Interviewer: The target is the Methylated-DNA-[protein]-cysteine S-methyltransferase DNA binding domain-containing protein from Agaricomycotina.

Target sequence: MGDVADLTAKTYELVRLIPLGMVTTYDTPVALLRAGHIAKLAGYPNYSRHVGNALKSLPPTSEIPWQRVISSKGLISPRGDQGQGVARQKDRLEQEGVEVETLAGTGGERVDLRRWGWFPEEVPEAVT

Starting minibinder: NSDEHRRRAWRYWDRVKRVIKSGGEGVDETIREIEEFLRELENEDSLRARAIKILLRTLLRAARRVRAAQ

This is the structural model for those sequences.
């Protein structure tokens, strides 16, 4: 089985670690693999793009919490389905208690990463 | 099981946030419990266990920083 399938399986396992009611970015699985020396990433320079592709290939009913992964700008990524995937992901996050802001025009849907972000290599922020 | 380990790690994430907010209330016990959890995972080398250890080491660093500031 090729490197892509192995990286996909690892991606899904790491995404399961994201807490309910929090989000992270497509870079977090890459950072965890590097920090733990868990996988050889040499020869796969676009692994963050692979994370996005692996998550988009999941059925919406998957038990893997794909909805908790968004762009590094805090935006829910489009899926080329005329906004249906964005709406679905927003709905899932709101059901988990995550606030999602609808930006003006075609700005998209944003989650405040400072408030809702989970980054396992970073010190947790204090809550008031 | 691995699902239990994940949920336990999430509880420590929340607890360390509360330790930070309180300025260190319960910090010594929190450090001891995270250290014990790391010891329980010492012989676990699965992908999930390795990632949980990274998270726990980060939490431990945060808790120790709060204790040092008291």
């Amino acid at each position: 089985m090729g490197d892509v399938a192995d990286l996909t399986a690892k991606t899904y396992e790491l995404v399961r670690l994201i807490p309910l009611g929090m989000v992270t970015t497509y870079d977090t699985p890459v950072a965890l693999l590097r920090a733990g020396h868990i996988a050889k990433l040499a020869g796969y320079p676009n692994y963050s793009r692979h994370v996005g592709n692996a998550l988009k290939s999941l059925p919406p009913t998957s038990e893997i919490p794909w909805q908790r992964v968004i762009s590094s700008k805090g935006l829910i990524s489009p899926r080329g389905d005329q906004g249906q995937g964005v709406a679905r992901q927003k709905d899932r996050l709101e059901q988990e208690g995550v606030e999602v802001e609808t930006l003006a025009g075609t700005g998209g849907e944003r989650v405040d990463l400072r408030r809702w972000g989970w980054f396992p290599e970073e010190v947790p922020e204090a809550v008031t | 099981n691995s699902d239990e380990h994940r949920r336990r790690a999430w509880r420590y994430w929340d607890r360390v946030k509360r330790v930070i907010k309180s300025g260190g209330e319960g910090v010594d016990e929190t450090i001891r419990e995270i250290e014990e959890f790391l010891r329980e995972l010492e012989n676990e080398d699965s992908l999930r266990a390795r990632a949980i250890k990274i998270l726990l080491r980060t939490l431990l660093r945060a808790a120790r920083r709060v204790r040092a500031a008291q």

Designer: Every structure and outcome here is a prediction, and no binding measurements are involved.

Interviewer: What does L59A, in the binder's third helix, do?

Designer: It is inferior by the score, so the starting design stays. Neither version docks in a reliable position, which leaves no contacts to explain the drop.

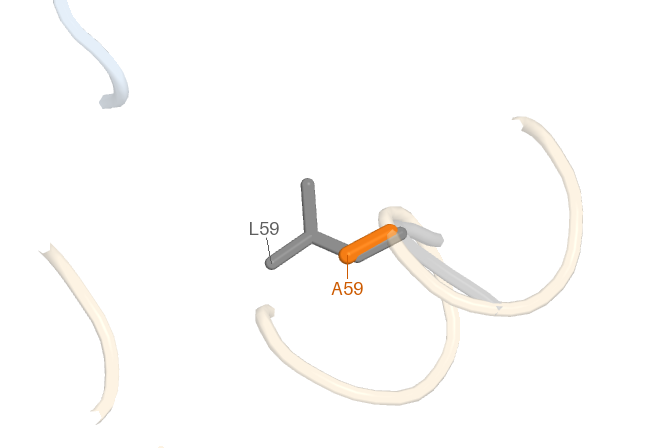
Close-up of L59A, superimposed on the starting binder, with the old side chain gray and the new one orange; target residues, otherwise blue, are too distant to appear. Only one of the repeated predictions is pictured each time, with dashes for its possible hydrogen bonds; the discussion ignores those that don't recur across predictions.

Interviewer: And R6I, in the first helix?

Designer: It is expected to enhance affinity greatly and becomes the best design so far. The binder now adopts a defined position, with I6 against target L17. Isoleucine plausibly suits that leucine better than arginine does, and removes a positive charge near target R16.

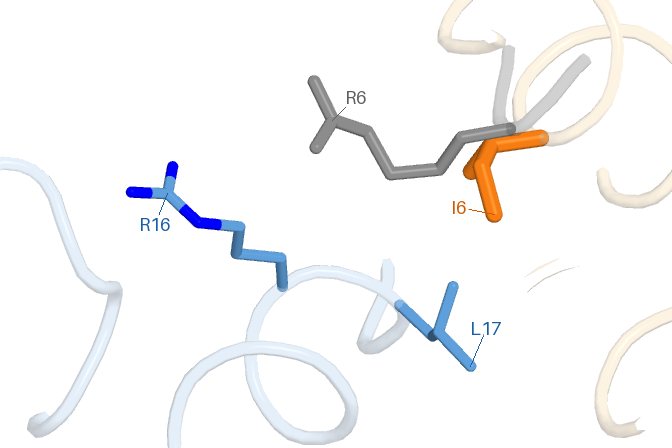
R6I beside target R16 and L17.

Interviewer: Staying in that helix, how does K17A fare?

Designer: By the score it is far inferior, and we keep lysine. Binder K17 rests against target P124, whereas alanine makes no lasting contact. The binder shifts, its W13 loses P124, and its L47 leaves target E13 and L14. The long lysine chain may help hold the orientation.

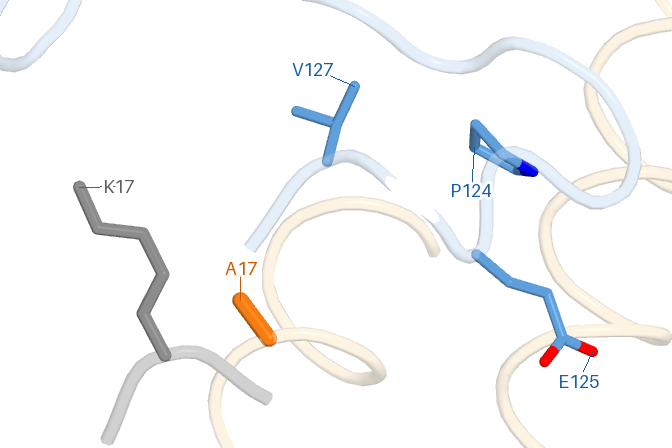
K17A with target P124, E125 and V127.

Interviewer: What about T58Y, in the third helix?

Designer: That is expected to reduce affinity sharply, so threonine stays. Binder T58 hydrogen-bonds to the backbone of target P120 and fits against P120, E121 and E122. With tyrosine, the docking becomes uncertain. A large ring probably cannot fit where a small polar side chain sits so close to the loop.

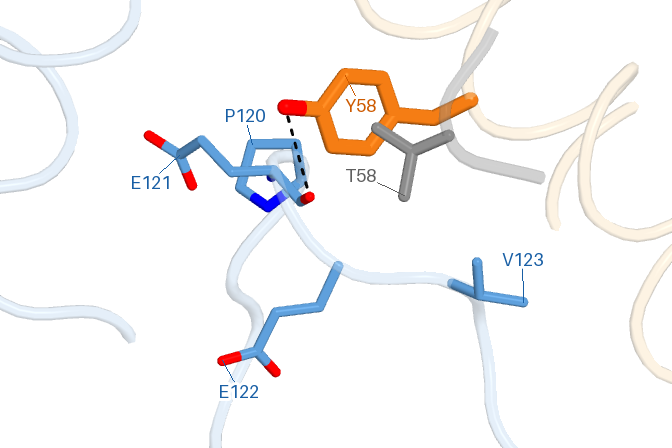
T58Y alongside target P120 through V123.

Interviewer: How does L47S compare?

Designer: It is far inferior by the score and is dropped. Binder L47 lies across target K10, E13, L14 and I38, and the serine version finds no dependable placement. Serine is presumably too short and polar to cover that patch.

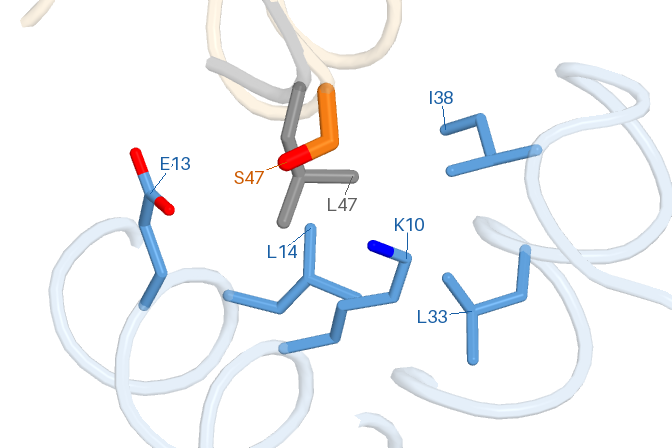
L47S, overlaid on the earlier design, with target K10, E13, L14, L33 and I38.

Interviewer: What happens with A62I?

Designer: A large reduction in affinity is expected, so alanine remains. Binder A62 sits against target V123, and with isoleucine there is no convincing complex. The branched side chain may need more room than this spot offers.

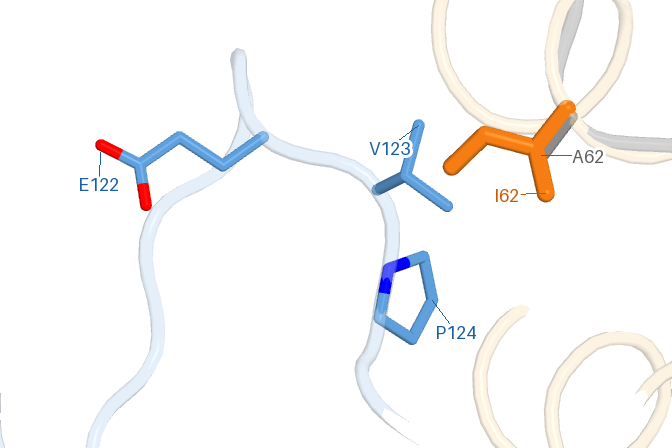
A62I, overlaid on the earlier design, with target E122, V123 and P124.

Interviewer: And R65F, a turn further along?

Designer: The score puts it far below the best design so far, and it is set aside. Binder R65 only grazes target V123, yet phenylalanine leaves the docking unresolved. Such a faint contact does not explain so large a loss.

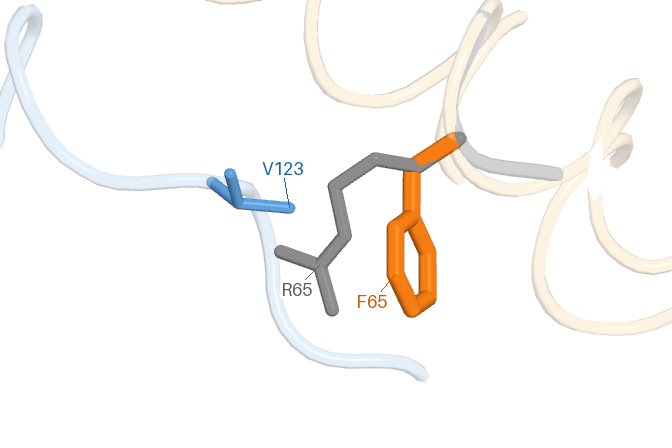
R65F, overlaid on the earlier design, near target V123.

Interviewer: What does R61K do?

Designer: The score is essentially unchanged, and arginine stays. Binder R61 just brushes target E121, while lysine has no persistent contact. The edit preserves the charge at a position that seems peripheral.

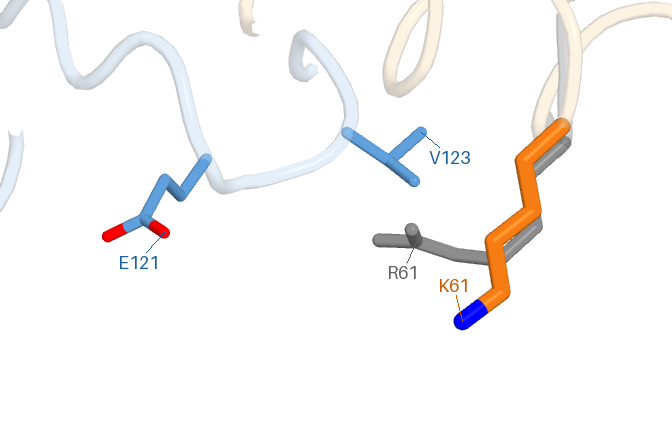
R61K near target E121 and V123.

Interviewer: Back in the first helix, what about W10Q?

Designer: It is superior by the score and becomes the best design so far. Binder W10 lies against target L17, I18 and P19, with a hydrogen bond to the L17 backbone. Glutamine keeps P19 and bonds to the backbone of R16, L17 and I18. Its amide probably suits the exposed backbone where this target helix ends. Binder I6 also gains target R16, and binder I52 gains target L17.

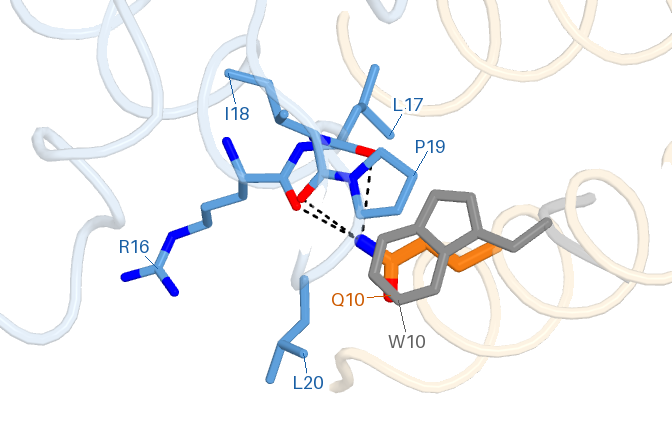
W10Q with target R16 through L20.

Interviewer: How does W13Y+L47F+L55V come out?

Designer: The combination is expected to enhance affinity, and all three edits carry forward. Binder W13 contacts target W118 and P124; tyrosine instead meets M22, W118 and P120 and hydrogen-bonds to the F119 backbone. Binder F47 keeps leucine's partners and adds target L33. At binder position 55, valine retains target P120 but gives up W118. The new bond and wider coverage may both help, but this design cannot separate them.

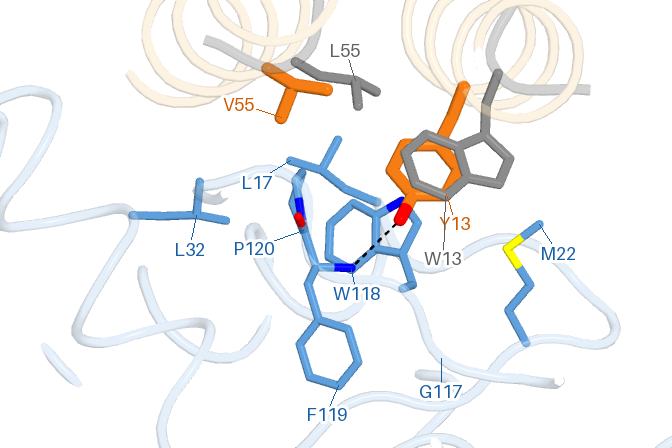
W13Y and L55V among target L17, M22, L32 and G117 through P120.

Interviewer: What if F47L restores the leucine alone?

Designer: That is inferior by the score, so phenylalanine stays. Leucine no longer reaches target L33, binder Y13 loses its bond to target F119, and binder I54 loses target I38. This isolates a benefit of F47, probably from filling the patch more completely.

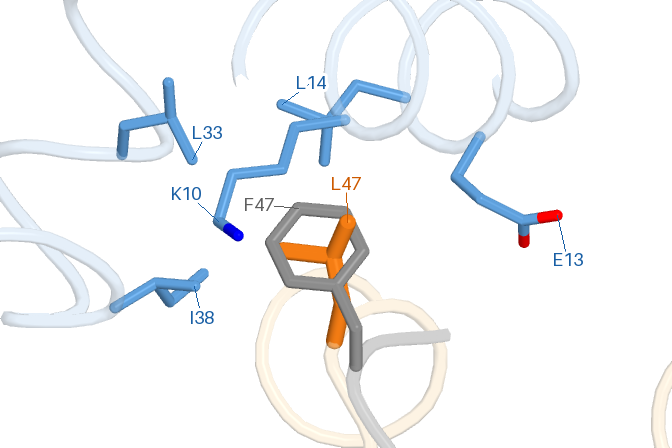
F47L against target K10, E13, L14, L33 and I38.

Interviewer: And A62L?

Designer: It is expected to reduce affinity and is not kept. Binder A62 now only skims target V123, and leucine makes fuller contact with it. More contact is not automatically useful: as with isoleucine, the bulk may interfere with how the helix seats.

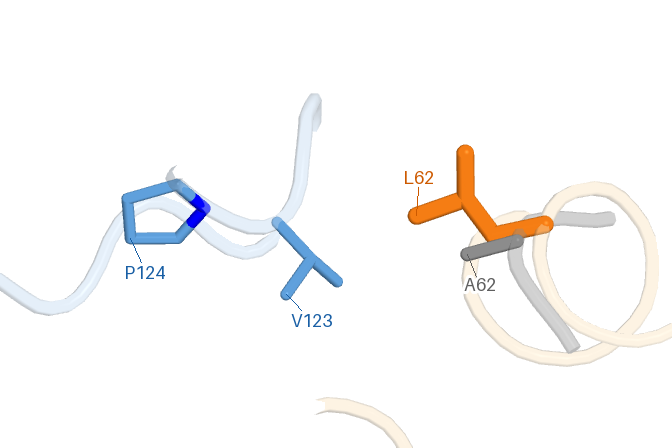
A62L beside target V123 and P124.

Interviewer: What comes of I6L+K17S+R50W?

Designer: The set is inferior by the score, and none of it carries forward. Binder L6 has a weaker hold than isoleucine on target R16 and L17, and binder S17 loses lysine's light contacts with target M22, R115 and G117. Binder position 50 moves from target I38 to G36 and the tail around P124. The whole binder shifts, and its Q10 loses bonds to target R16 and L17. No single edit can be blamed.

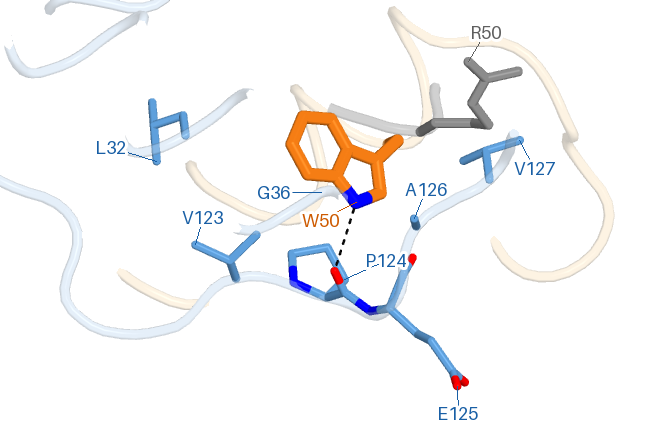
R50W with target L32, G36 and V123 through V127.

Interviewer: And R50W by itself?

Designer: Reduced affinity is expected here too, so arginine stays. Where binder R50 contacts target I38, tryptophan covers L33, G36 and I38. But binder F47 and I54 both lose I38, suggesting that the ring displaces its own neighbours.

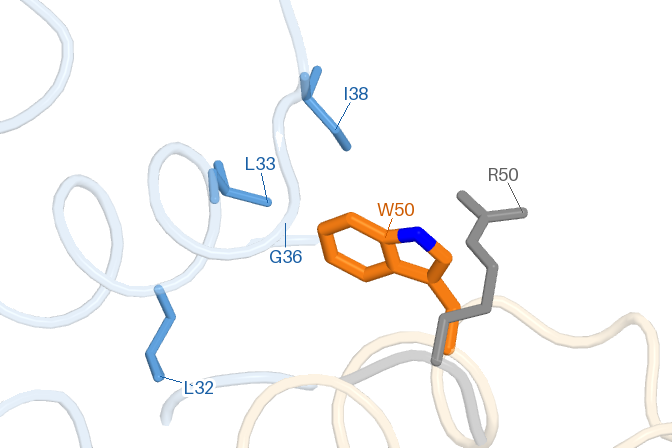
R50W with target L32, L33, G36 and I38.

Interviewer: How about Q10F+Y13F+R48L?

Designer: It is far inferior by the score and is discarded. Binder F10 and F13 still rest on the target, but lose the backbone bonds that glutamine and tyrosine make. Binder R48 forms a salt bridge with target E13, despite lying near the positive R16; leucine exchanges this for contact with target L17. The lost polar interactions plausibly matter, though their individual shares are unknown.

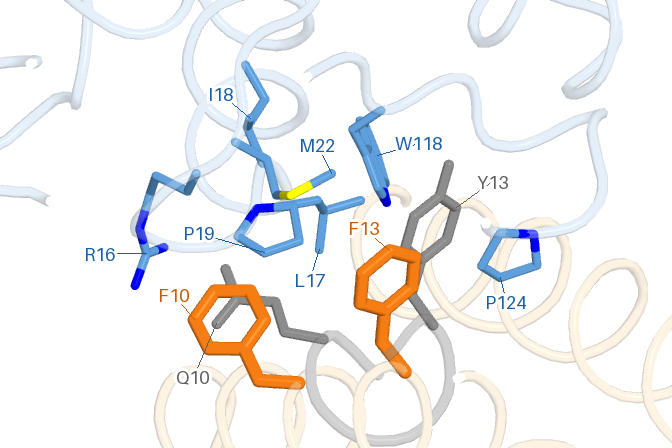
Q10F and Y13F with target R16 through P19, M22, W118 and P124.

Interviewer: What does R65I do?

Designer: It is expected to enhance affinity, making it the best design so far. Binder R65 has no consistent partner at this stage, whereas isoleucine meets target V127, as binder I20 now does too. A compact hydrophobic side chain seems to suit the target's tail. Phenylalanine's earlier result could reflect its shape or the different surrounding sequence.

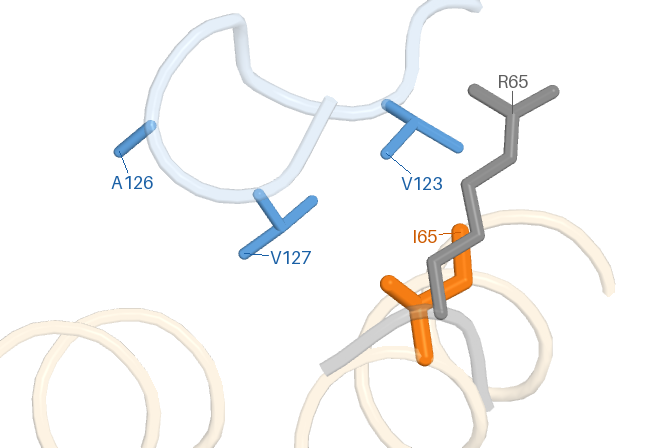
R65I near target V123, A126 and V127.

Interviewer: And R48L+V55G+A62Y?

Designer: Affinity is expected to fall steeply, so these edits are left out. Binder L48 again trades the salt bridge with target E13 for contact with L17. Binder G55 scarcely reaches target P120, which valine covers, and glycine may also loosen the helix. Binder Y62 presses on target V123, where alanine sits lightly. Any of these could contribute.

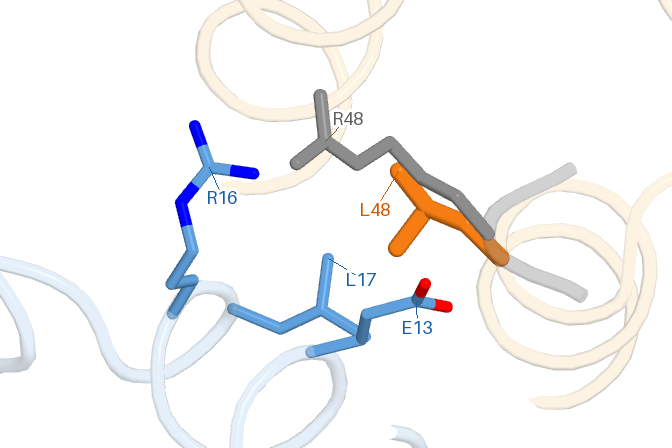
R48L with target E13, R16 and L17.

Interviewer: What about A51Y?

Designer: By the score it is far inferior, and alanine stays. Binder A51 lies just within reach of target L14, L17 and I38. Tyrosine extends across L14, L32, L33 and G36 and makes backbone hydrogen bonds, but binder F47 and R50 lose target I38, and binder Y13 loses target P120. The ring probably wedges the surfaces apart.

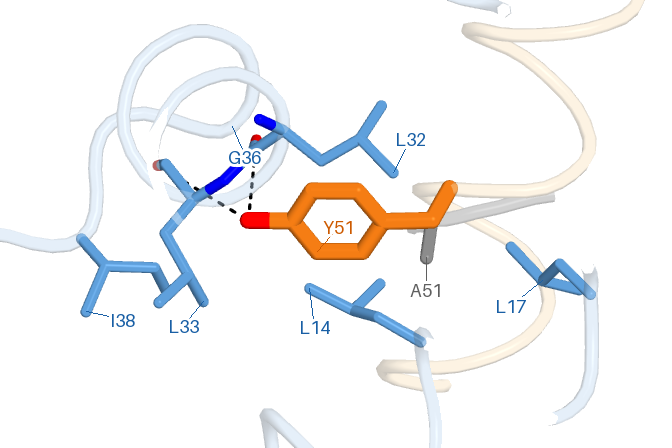
A51Y among target L14, L17, L32, L33, G36 and I38.

Interviewer: How does K17A+A51P+I65V fare?

Designer: It is expected to reduce affinity greatly and is not adopted. No reliable docking remains, so the contacts of binder K17, A51 and I65 give way to nothing interpretable. Proline may disrupt the third helix, and K17A is unfavorable alone in an earlier design, but the edits are not separated here.

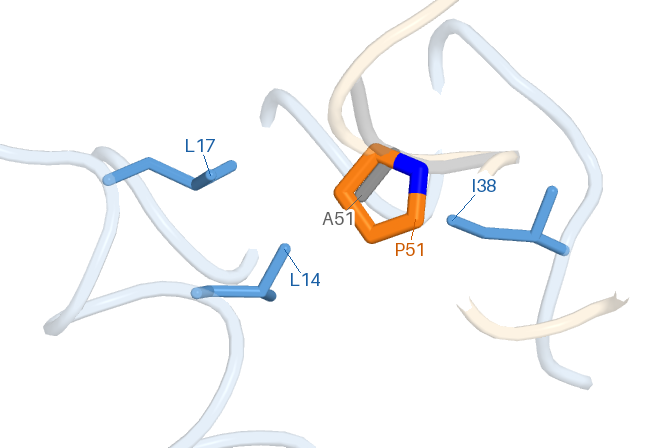
A51P, overlaid on the earlier design, with target L14, L17 and I38.

Interviewer: Which design is best overall?

Designer: The one carrying R6I+W10Q+W13Y+L47F+L55V+R65I. It is far superior to the start by the score, with a confidently predicted interface.

Final sequence: NSDEHIRRAQRYYDRVKRVIKSGGEGVDETIREIEEFLRELENEDSFRARAIKIVLRTLLRAARIVRAAQ

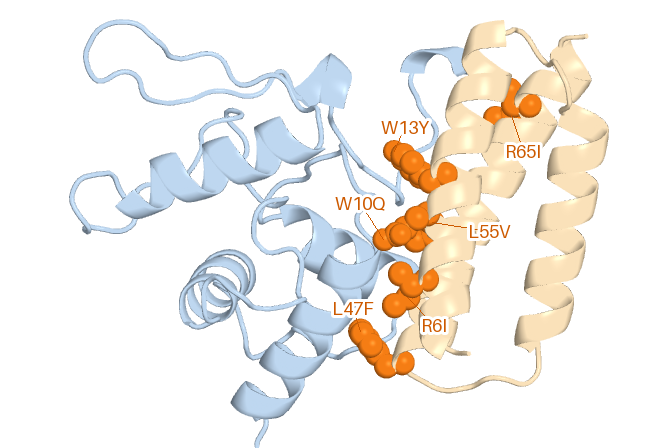
The whole final complex, with the target pale blue, the binder pale orange and side chains that differ from the start as orange spheres.

Interviewer: What does this target want from a binder?

Designer: The predictions favor hydrophobic side chains of the right size: binder I6 on target L17, binder F47 on the patch around target L14, L33 and I38, and binder I65 on target V127. Binder I20, I52, I54, V55 and V66 add supporting contacts.

They also favor polar groups that reach exposed backbone: binder Q10 at target R16 through I18, binder Y13 at target F119, and binder T58 at target P120. The salt bridge from binder R48 to target E13 looks worth keeping, although neither R48 nor Y13 is edited alone.

Binder positions 51 and 62 do best as alanine, with lysine retained at 17 and arginine at 50. The predictions argue against large rings at 50, 51 and 58, a small polar residue at 47, and added bulk that gains contacts at its neighbours' expense.